Student: This site is crowded with aspartates and glutamates, with aromatic and aliphatic side chains in between. How does a binder satisfy so much charge while also covering the nonpolar surface?

Tutor: That is the problem posed by our target, a MazG-like NTP pyrophosphohydrolase domain protein from unclassified Candidatus Altiarchaeales. All structures and binding effects here are computed, not measured.

Student: The target sequence is: MPSLSETQKQVEGYDKKHGWDEDKPSHIVLHMSEELGEISRRILRNEGYKKEDFDPKELGMELTDLLYLTLKLANSFDIRLEDEWNKMWERYKTKTNRS

Our first lead, a 72-residue minibinder, is: SERDYRRLDRELERLASAVRSGAVSAREAERRARRAQRRLDRLIARDGPAHSHAVRKLLKRIGYVEELAAKL

Predicted complex (target, then binder):
């Protein structure tokens, strides 16, 4: 399984290959909002009256689209998500041990 | 300009639904997926790198249709 750092490199490499490494952060965030809307629509359909047309693989595609854009946004600001992930869990661990 | 990409996306979503329901055969699904790929290639050639997200989504949807067809 690729690490967060390896996955960020995959996205960076794919964007460079296709000339997509100059996309503006504001446009990346706009597309993240669009993907979240698509996820919401699929979840509401699955919980509503239209269950029969739900395929988890389609939700998986929307989730990975959102993940891709998250990694791409991190790349545009040179943010190392694996470091931020580790810091986040260290903070939770400290707070949990206090309570 | 993003309208052409959105139209193709909706067509592919409808195609996937039709394949899942059995309304479209595996062979026809494969043919339509190839045609969608050619149409996407023409849009990329026309527009350059301007629609990175739409292009990537369409590549995934075409692959999904091909995957559905292969299960049959």
């Amino acid at each position: 399984m690729p690490s967060l750092s390896e996955t960020q490199k995959q996205v960076e490499g794919y964007d460079k290959k296709h000339g997509w490494d100059e996309d503006k952060p504001s446009h990346i965030v706009l597309h993240m909002s669009e993907e979240l809307g698509e996820i919401s629509r699929r979840i509401l359909r699955n919980e509503g009256y239209k269950k029969e047309d739900f395929d988890p693989k389609e939700l998986g595609m929307e989730l990975t689209d959102l993940l891709y854009l998250t990694l791409k946004l991190a790349n545009s600001f040179d943010i190392r998500l694996e470091d931020e992930w580790n810091k986040m869990w260290e903070r939770y661990k400290t707070k949990t041990n206090r309570s | 300009s993003e309208r052409d990409y959105r139209r193709l996306d909706r067509e592919l979503e409808r195609l996937a639904s039709a394949v899942r329901s059995g309304a479209v055969s595996a062979r026809e699904a494969e043919r339509r997926a190839r045609r969608a790929q050619r149409r996407l290639d023409r849009l990329i050639a026309r527009d350059g790198p301007a629609h990175s997200h739409a292009v990537r989504k369409l590549l995934k949807r075409i692959g999904y249709v091909e995957e559905l067809a292969a299960k049959l």

What happens with the replacements H53K and K60Y, both in the binder's helix 3?

Tutor: The candidate ranks lower. K53 forms salt bridges with the target's E34 and E35, where histidine hydrogen-bonded to E35. But Y60 only rests against target M61, giving up lysine's hydrogen bonds to T64 and the M61 backbone and its salt bridge to D65. That loss may outweigh the new charge pairing.

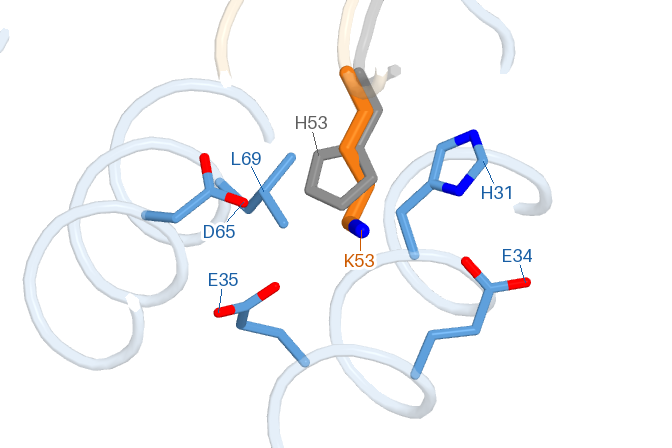
H53K near target H31, E34, E35, D65 and L69, with the old side chain gray, the new one orange and target residues blue. The close-ups each come from a single predicted structure, whose polar contacts are dashed; a bond that most other predictions lack is treated as absent in the text.

Student: What about S17A, in helix 1?

Tutor: Predicted affinity is essentially unchanged, so serine stays. Alanine lacks the hydroxyl that hydrogen-bonds to target D53, suggesting that this bond contributes little.

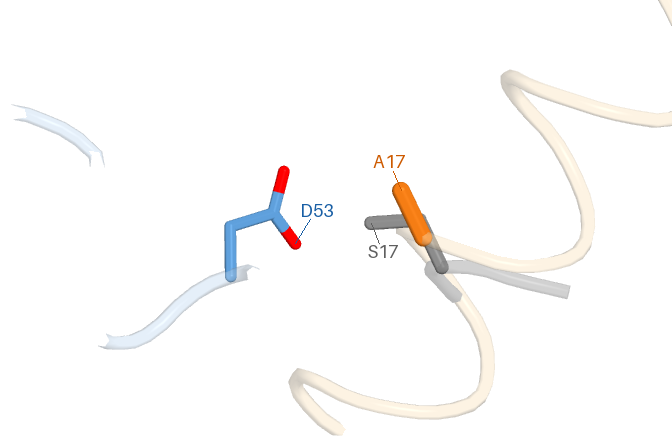
S17A beside target D53.

Student: And R20I with P49L?

Tutor: The pair ranks far lower, with no reliable binding arrangement predicted. Isoleucine cannot reproduce binder R20's salt bridges to target D53 and E58. Proline 49 only grazes target H18, G19 and W20, but its rigid ring may shape the binder's loop. Either replacement could be responsible.

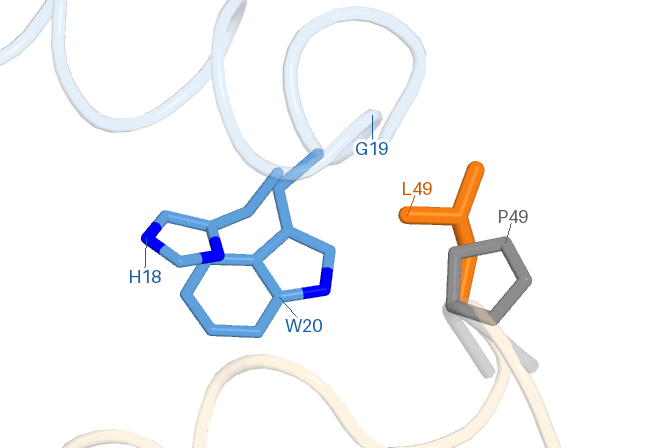
P49L laid onto the earlier pose, near target H18, G19 and W20.

Student: How do R6L and S52M fare?

Tutor: They are expected to reduce affinity sharply, and the binder's placement becomes uncertain. R6, in helix 1, has no steady target contact. S52, in helix 3, sits against target W20 and hydrogen-bonds to D23, so a long methionine without a hydroxyl is the likelier culprit.

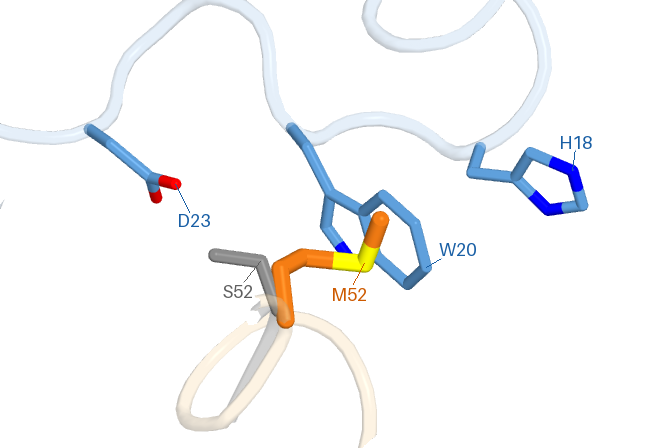
S52M laid onto the earlier pose, near target H18, W20 and D23.

Student: Suppose we combine R56Y and Y64N in helix 3.

Tutor: Predicted affinity decreases greatly, and no convincing complex emerges. Binder R56 pairs with target D65 and lies against Y68. Binder Y64 hydrogen-bonds to target D55 and covers D55, K57, E58 and M61, a surface that asparagine is probably too small to span.

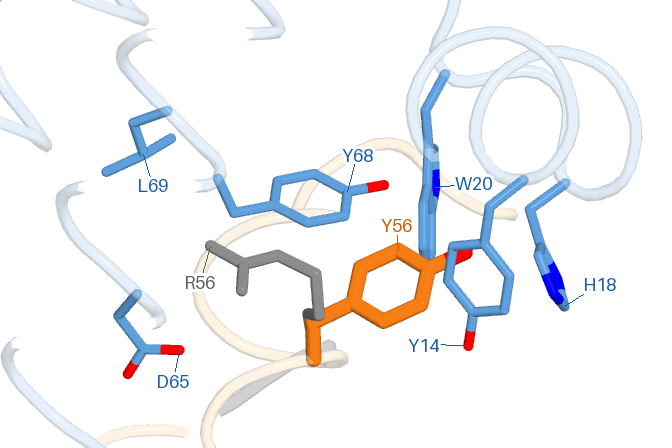
R56Y laid onto the earlier pose, near target Y14, H18, W20, D65, Y68 and L69.

Student: And R56Y with L59V instead?

Tutor: This ranks lower, though less drastically. Y56 lies against target W20 and Y68 but loses the D65 salt bridge, and V59 loses leucine's faint touch on target Y14. Binder R20 gains a hydrogen bond to the target's D53 backbone. Since tyrosine at 56 can be accommodated, Y64N probably contributed to the previous drop.

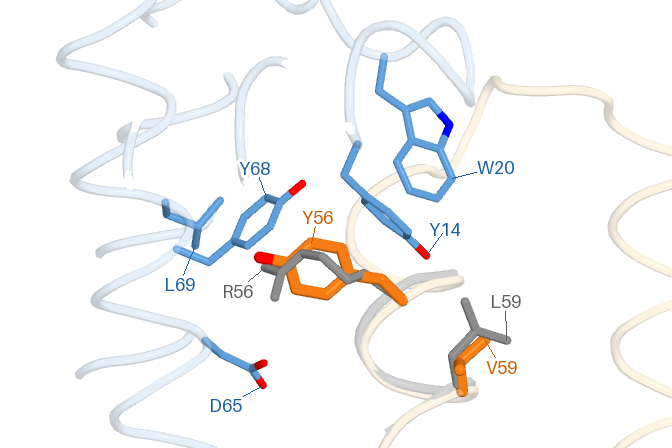
R56Y and L59V near target Y14, W20, D65, Y68 and L69.

Student: What does S52T do alone?

Tutor: It is expected to hurt. Threonine keeps both the packing on target W20 and the hydrogen bond to D23, so the contacts don't explain it. Perhaps its extra methyl group fits poorly, or its branching suits the helix less.

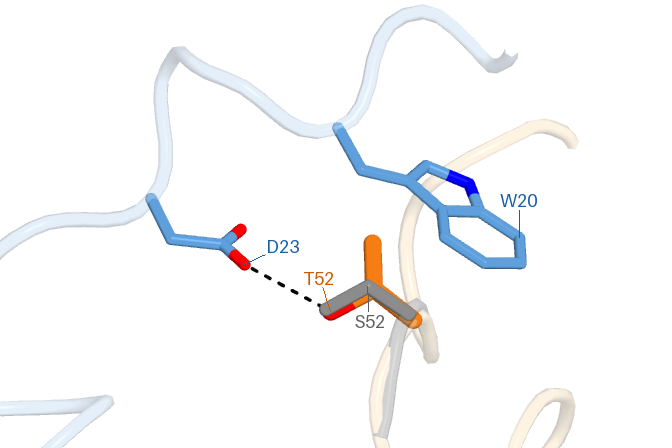
S52T beside target W20 and D23.

Student: How about R20K with R61K?

Tutor: The candidate ranks about level, and the current lead stays. K20 keeps the salt bridge to target E58 and trades the one to D53 for packing and a backbone hydrogen bond. K61 loses arginine's bridge to target E62, but also its unfavorable closeness to R42. Binder E13 loses its bridge to target R41. The gains and losses may cancel.

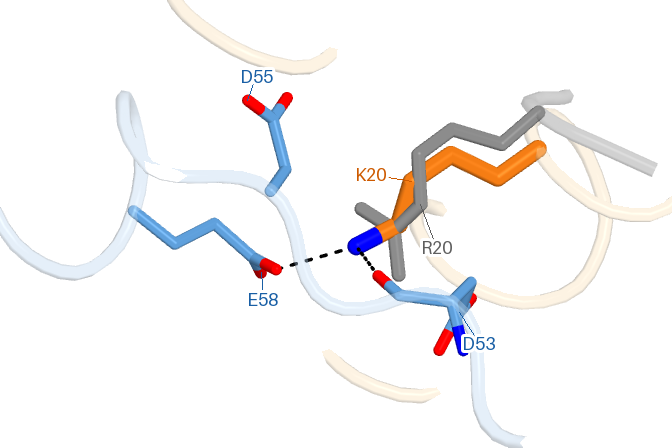
R20K near target D53, D55 and E58.

Student: What about R56F with K57Y?

Tutor: Predicted affinity decreases, and the binding arrangement is uncertain. These neutral rings remove the charges that pair binder R56 with target D65 and binder K57 with target E35, plausibly leaving those acids poorly compensated.

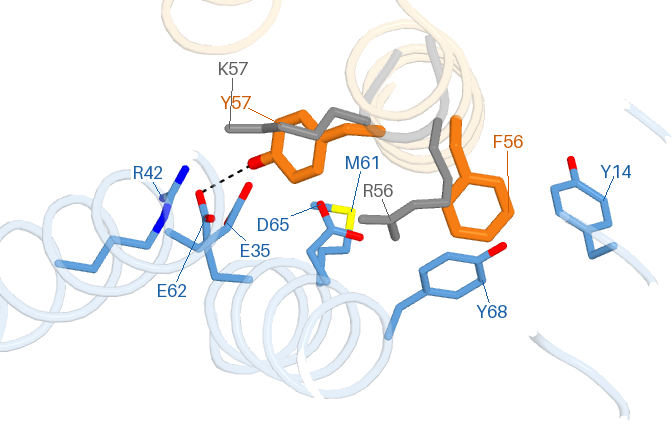
K57Y and R56F near target Y14, E35, R42, M61, E62, D65 and Y68.

Student: And H53N with K57H?

Tutor: This ranks higher and becomes the current lead. N53 keeps histidine's contact with target H31 and its hydrogen bond to E35, while packing less widely. H57 gives up the E35 salt bridge and hydrogen-bonds to target D65. Binder R56 loses its D65 bridge, and binder R61 gains one to E58. The polar network may fit better overall, but neither replacement can take sole credit.

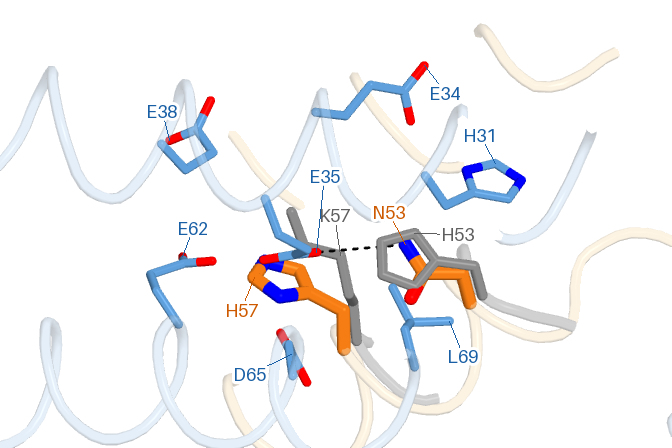
H53N and K57H near target H31, E34, E35, E38, E62, D65 and L69.

Student: From there, what do H57K and L72A do?

Tutor: Together they are expected to reduce affinity. K57 bridges to target E35 again and binder R56 recovers D65, but binder R61 loses E58, Y64 loses its packing on D55, and P49 loses a backbone hydrogen bond to W20. Neither leucine nor alanine at the binder's end steadily touches the target, so any effect there is probably indirect.

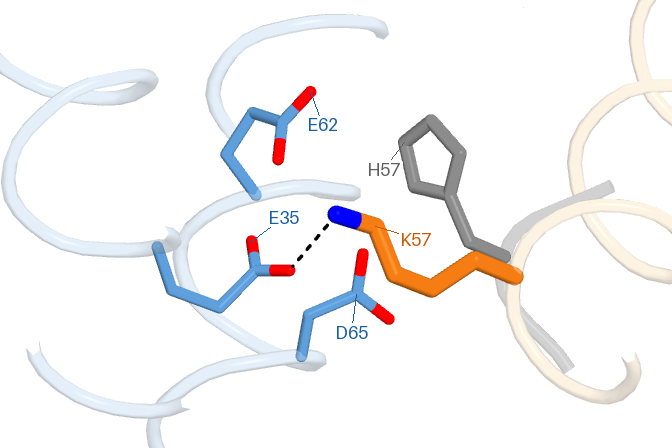
H57K near target E35, E62 and D65.

Student: What about E2D, in helix 1?

Tutor: Predicted affinity holds about steady, so it isn't kept. Glutamate only brushes target H31, and the shorter aspartate makes no lasting contact.

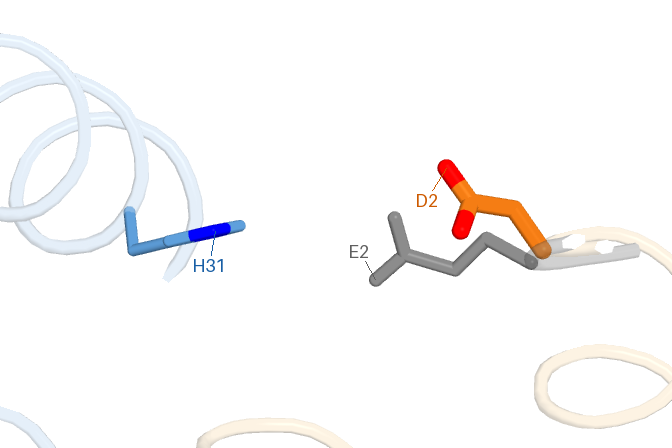
E2D near target H31.

Student: How does D9K with K60Q fare?

Tutor: It is expected to enhance affinity, and both replacements join the current lead. Glutamine's neutral amide hydrogen-bonds to target T64, D65 and the M61 backbone, and the side chain packs on M61. Binder R61 now bridges to D65, while H57 shifts its hydrogen bond to target E35. Binder E13 loses both its bridge to R42 and its repulsive approach to E58. Position 9, in helix 1, has no steady contact either way, though a positive charge may suit this acidic target at a distance.

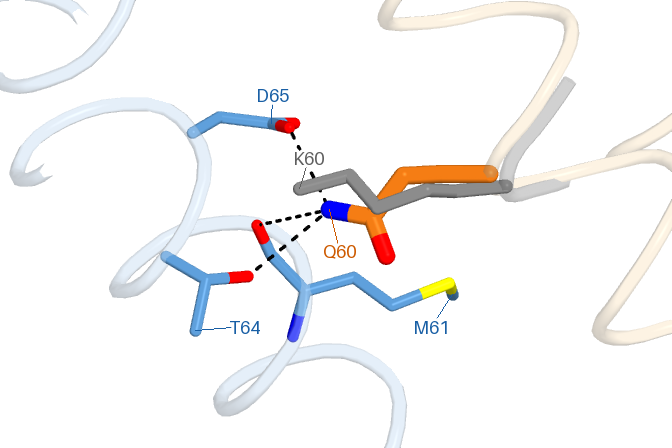
K60Q near target M61, T64 and D65.

Student: And H57Y with R61T?

Tutor: That ranks much lower, without a dependable placement. Threonine cannot replace R61's salt bridges to target E62 and D65, and tyrosine may be too bulky where H57 sits between target E35 and D65.

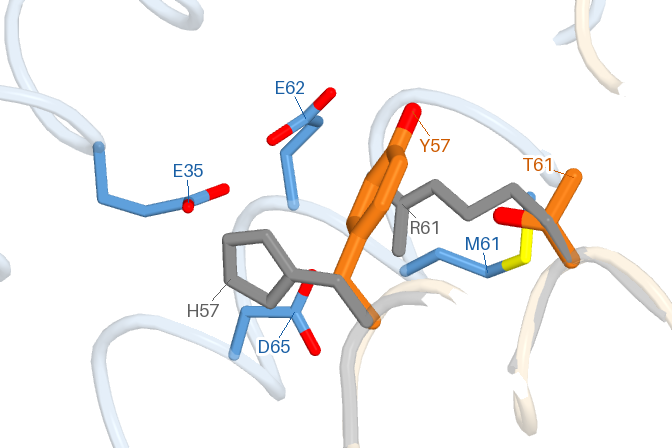
R61T and H57Y laid onto the earlier pose, near target E35, M61, E62 and D65.

Student: What of R20Y with R56I?

Tutor: Predicted affinity decreases steeply, and no clear complex forms in the model. Tyrosine lacks R20's charge for target D53 and E58. In the current lead, R56 stretches across target Y14, W20 and Y68, which short, branched isoleucine may be unable to do.

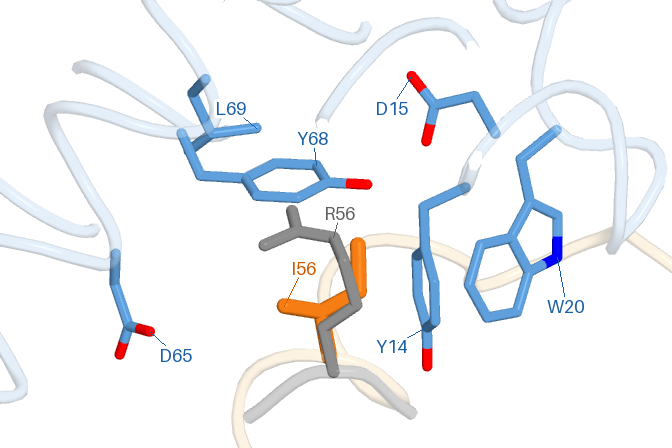
R56I near target Y14, D15, W20, D65, Y68 and L69.

Student: What does N53D do?

Tutor: It is expected to hurt badly. Asparagine packs on target H31 and L69. Aspartate is nearly the same shape but puts a negative charge beside target E34 and E35. The binder shifts, losing the L69 contact and the salt bridges from its R61 to target D65 and its E67 to target K57. Repulsion is the likely cause.

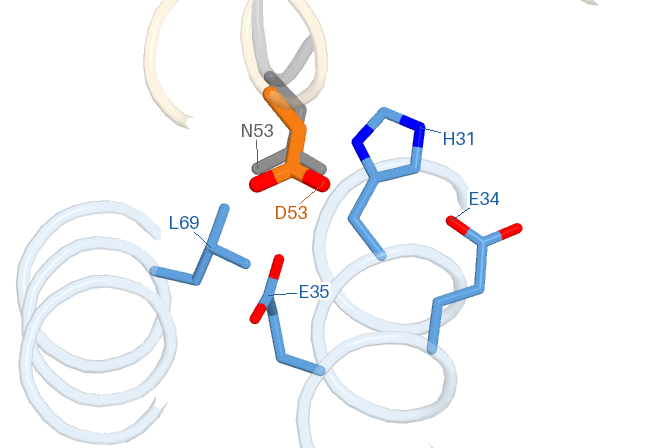
N53D near target H31, E34, E35 and L69.

Student: And P49T with S52V?

Tutor: The candidate ranks far lower, and its position on the target is unresolved. Valine cannot make serine's hydrogen bond to target D23, and threonine may loosen the binder's loop beside W20. Their effects can't be separated.

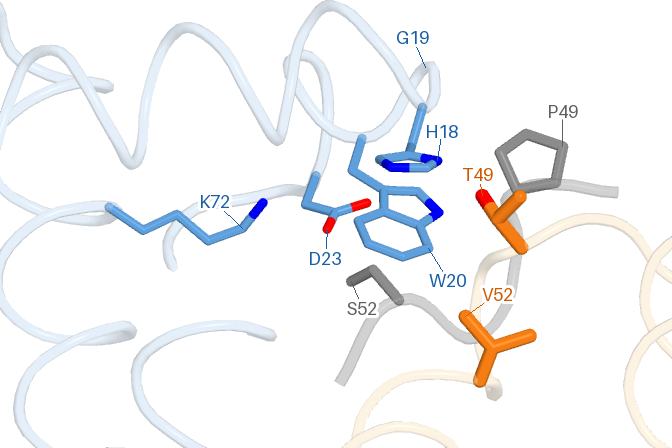
S52V and P49T laid onto the earlier pose, near target H18, G19, W20, D23 and K72.

Student: What about H57K by itself?

Tutor: Predicted affinity increases, making this the current lead. Lysine keeps the packing on target D65 and exchanges histidine's hydrogen bond to E35 for salt bridges to E35 and E38. Its reach and charge appear to suit this acidic cluster. The earlier candidate with H57K also carried L72A and lacked K9 and Q60, and either difference could explain its lower rank.

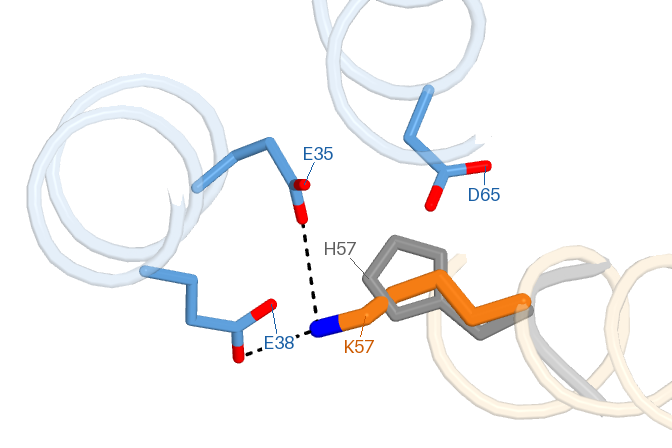
H57K near target E35, E38 and D65.

Student: Which design is best overall?

Tutor: That one, which ranks far higher than the start and has a confidently predicted interface. It carries D9K, H53N and K60Q, with position 57 back to lysine, and its K9 now bridges to target E38.

Its sequence is: SERDYRRLKRELERLASAVRSGAVSAREAERRARRAQRRLDRLIARDGPAHSNAVRKLLQRIGYVEELAAKL

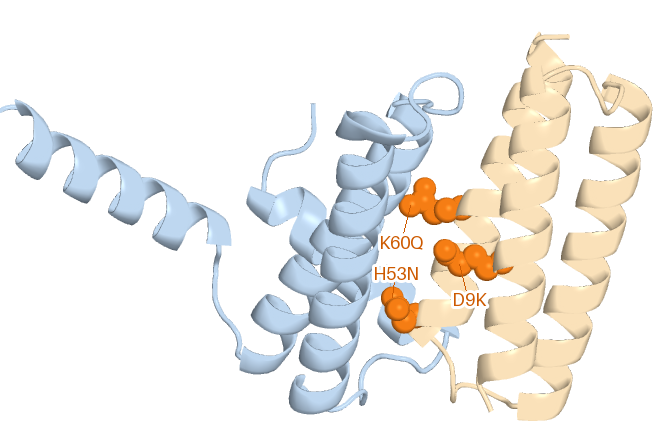
The whole final complex, with the target pale blue, the binder pale orange and side chains that differ from the start as orange spheres.

Student: So what does this target want from a binder?

Tutor: The predictions favor a helix 3 that matches each patch closely. That means a small serine at 52 for target W20 and D23, a neutral asparagine at 53 against H31 and L69, and a long arginine at 56 across Y14, W20 and Y68. They favor lysine at 57 for target E35 and E38, glutamine at 60 for M61, T64 and D65, and tyrosine at 64 over D55, K57, E58 and M61. Positive side chains at binder 9, 20 and 61 complement nearby acids, while 2 and 17 tolerate the small changes tried.

The clearest things to avoid are negative charge at 53 and extra bulk at 52. With less certainty, because these replacements came in pairs, the predictions also disfavor losing proline 49, shrinking Y64, removing the charge at 20 or 61, and putting large aromatic or nonpolar side chains at 56, 57 or 60.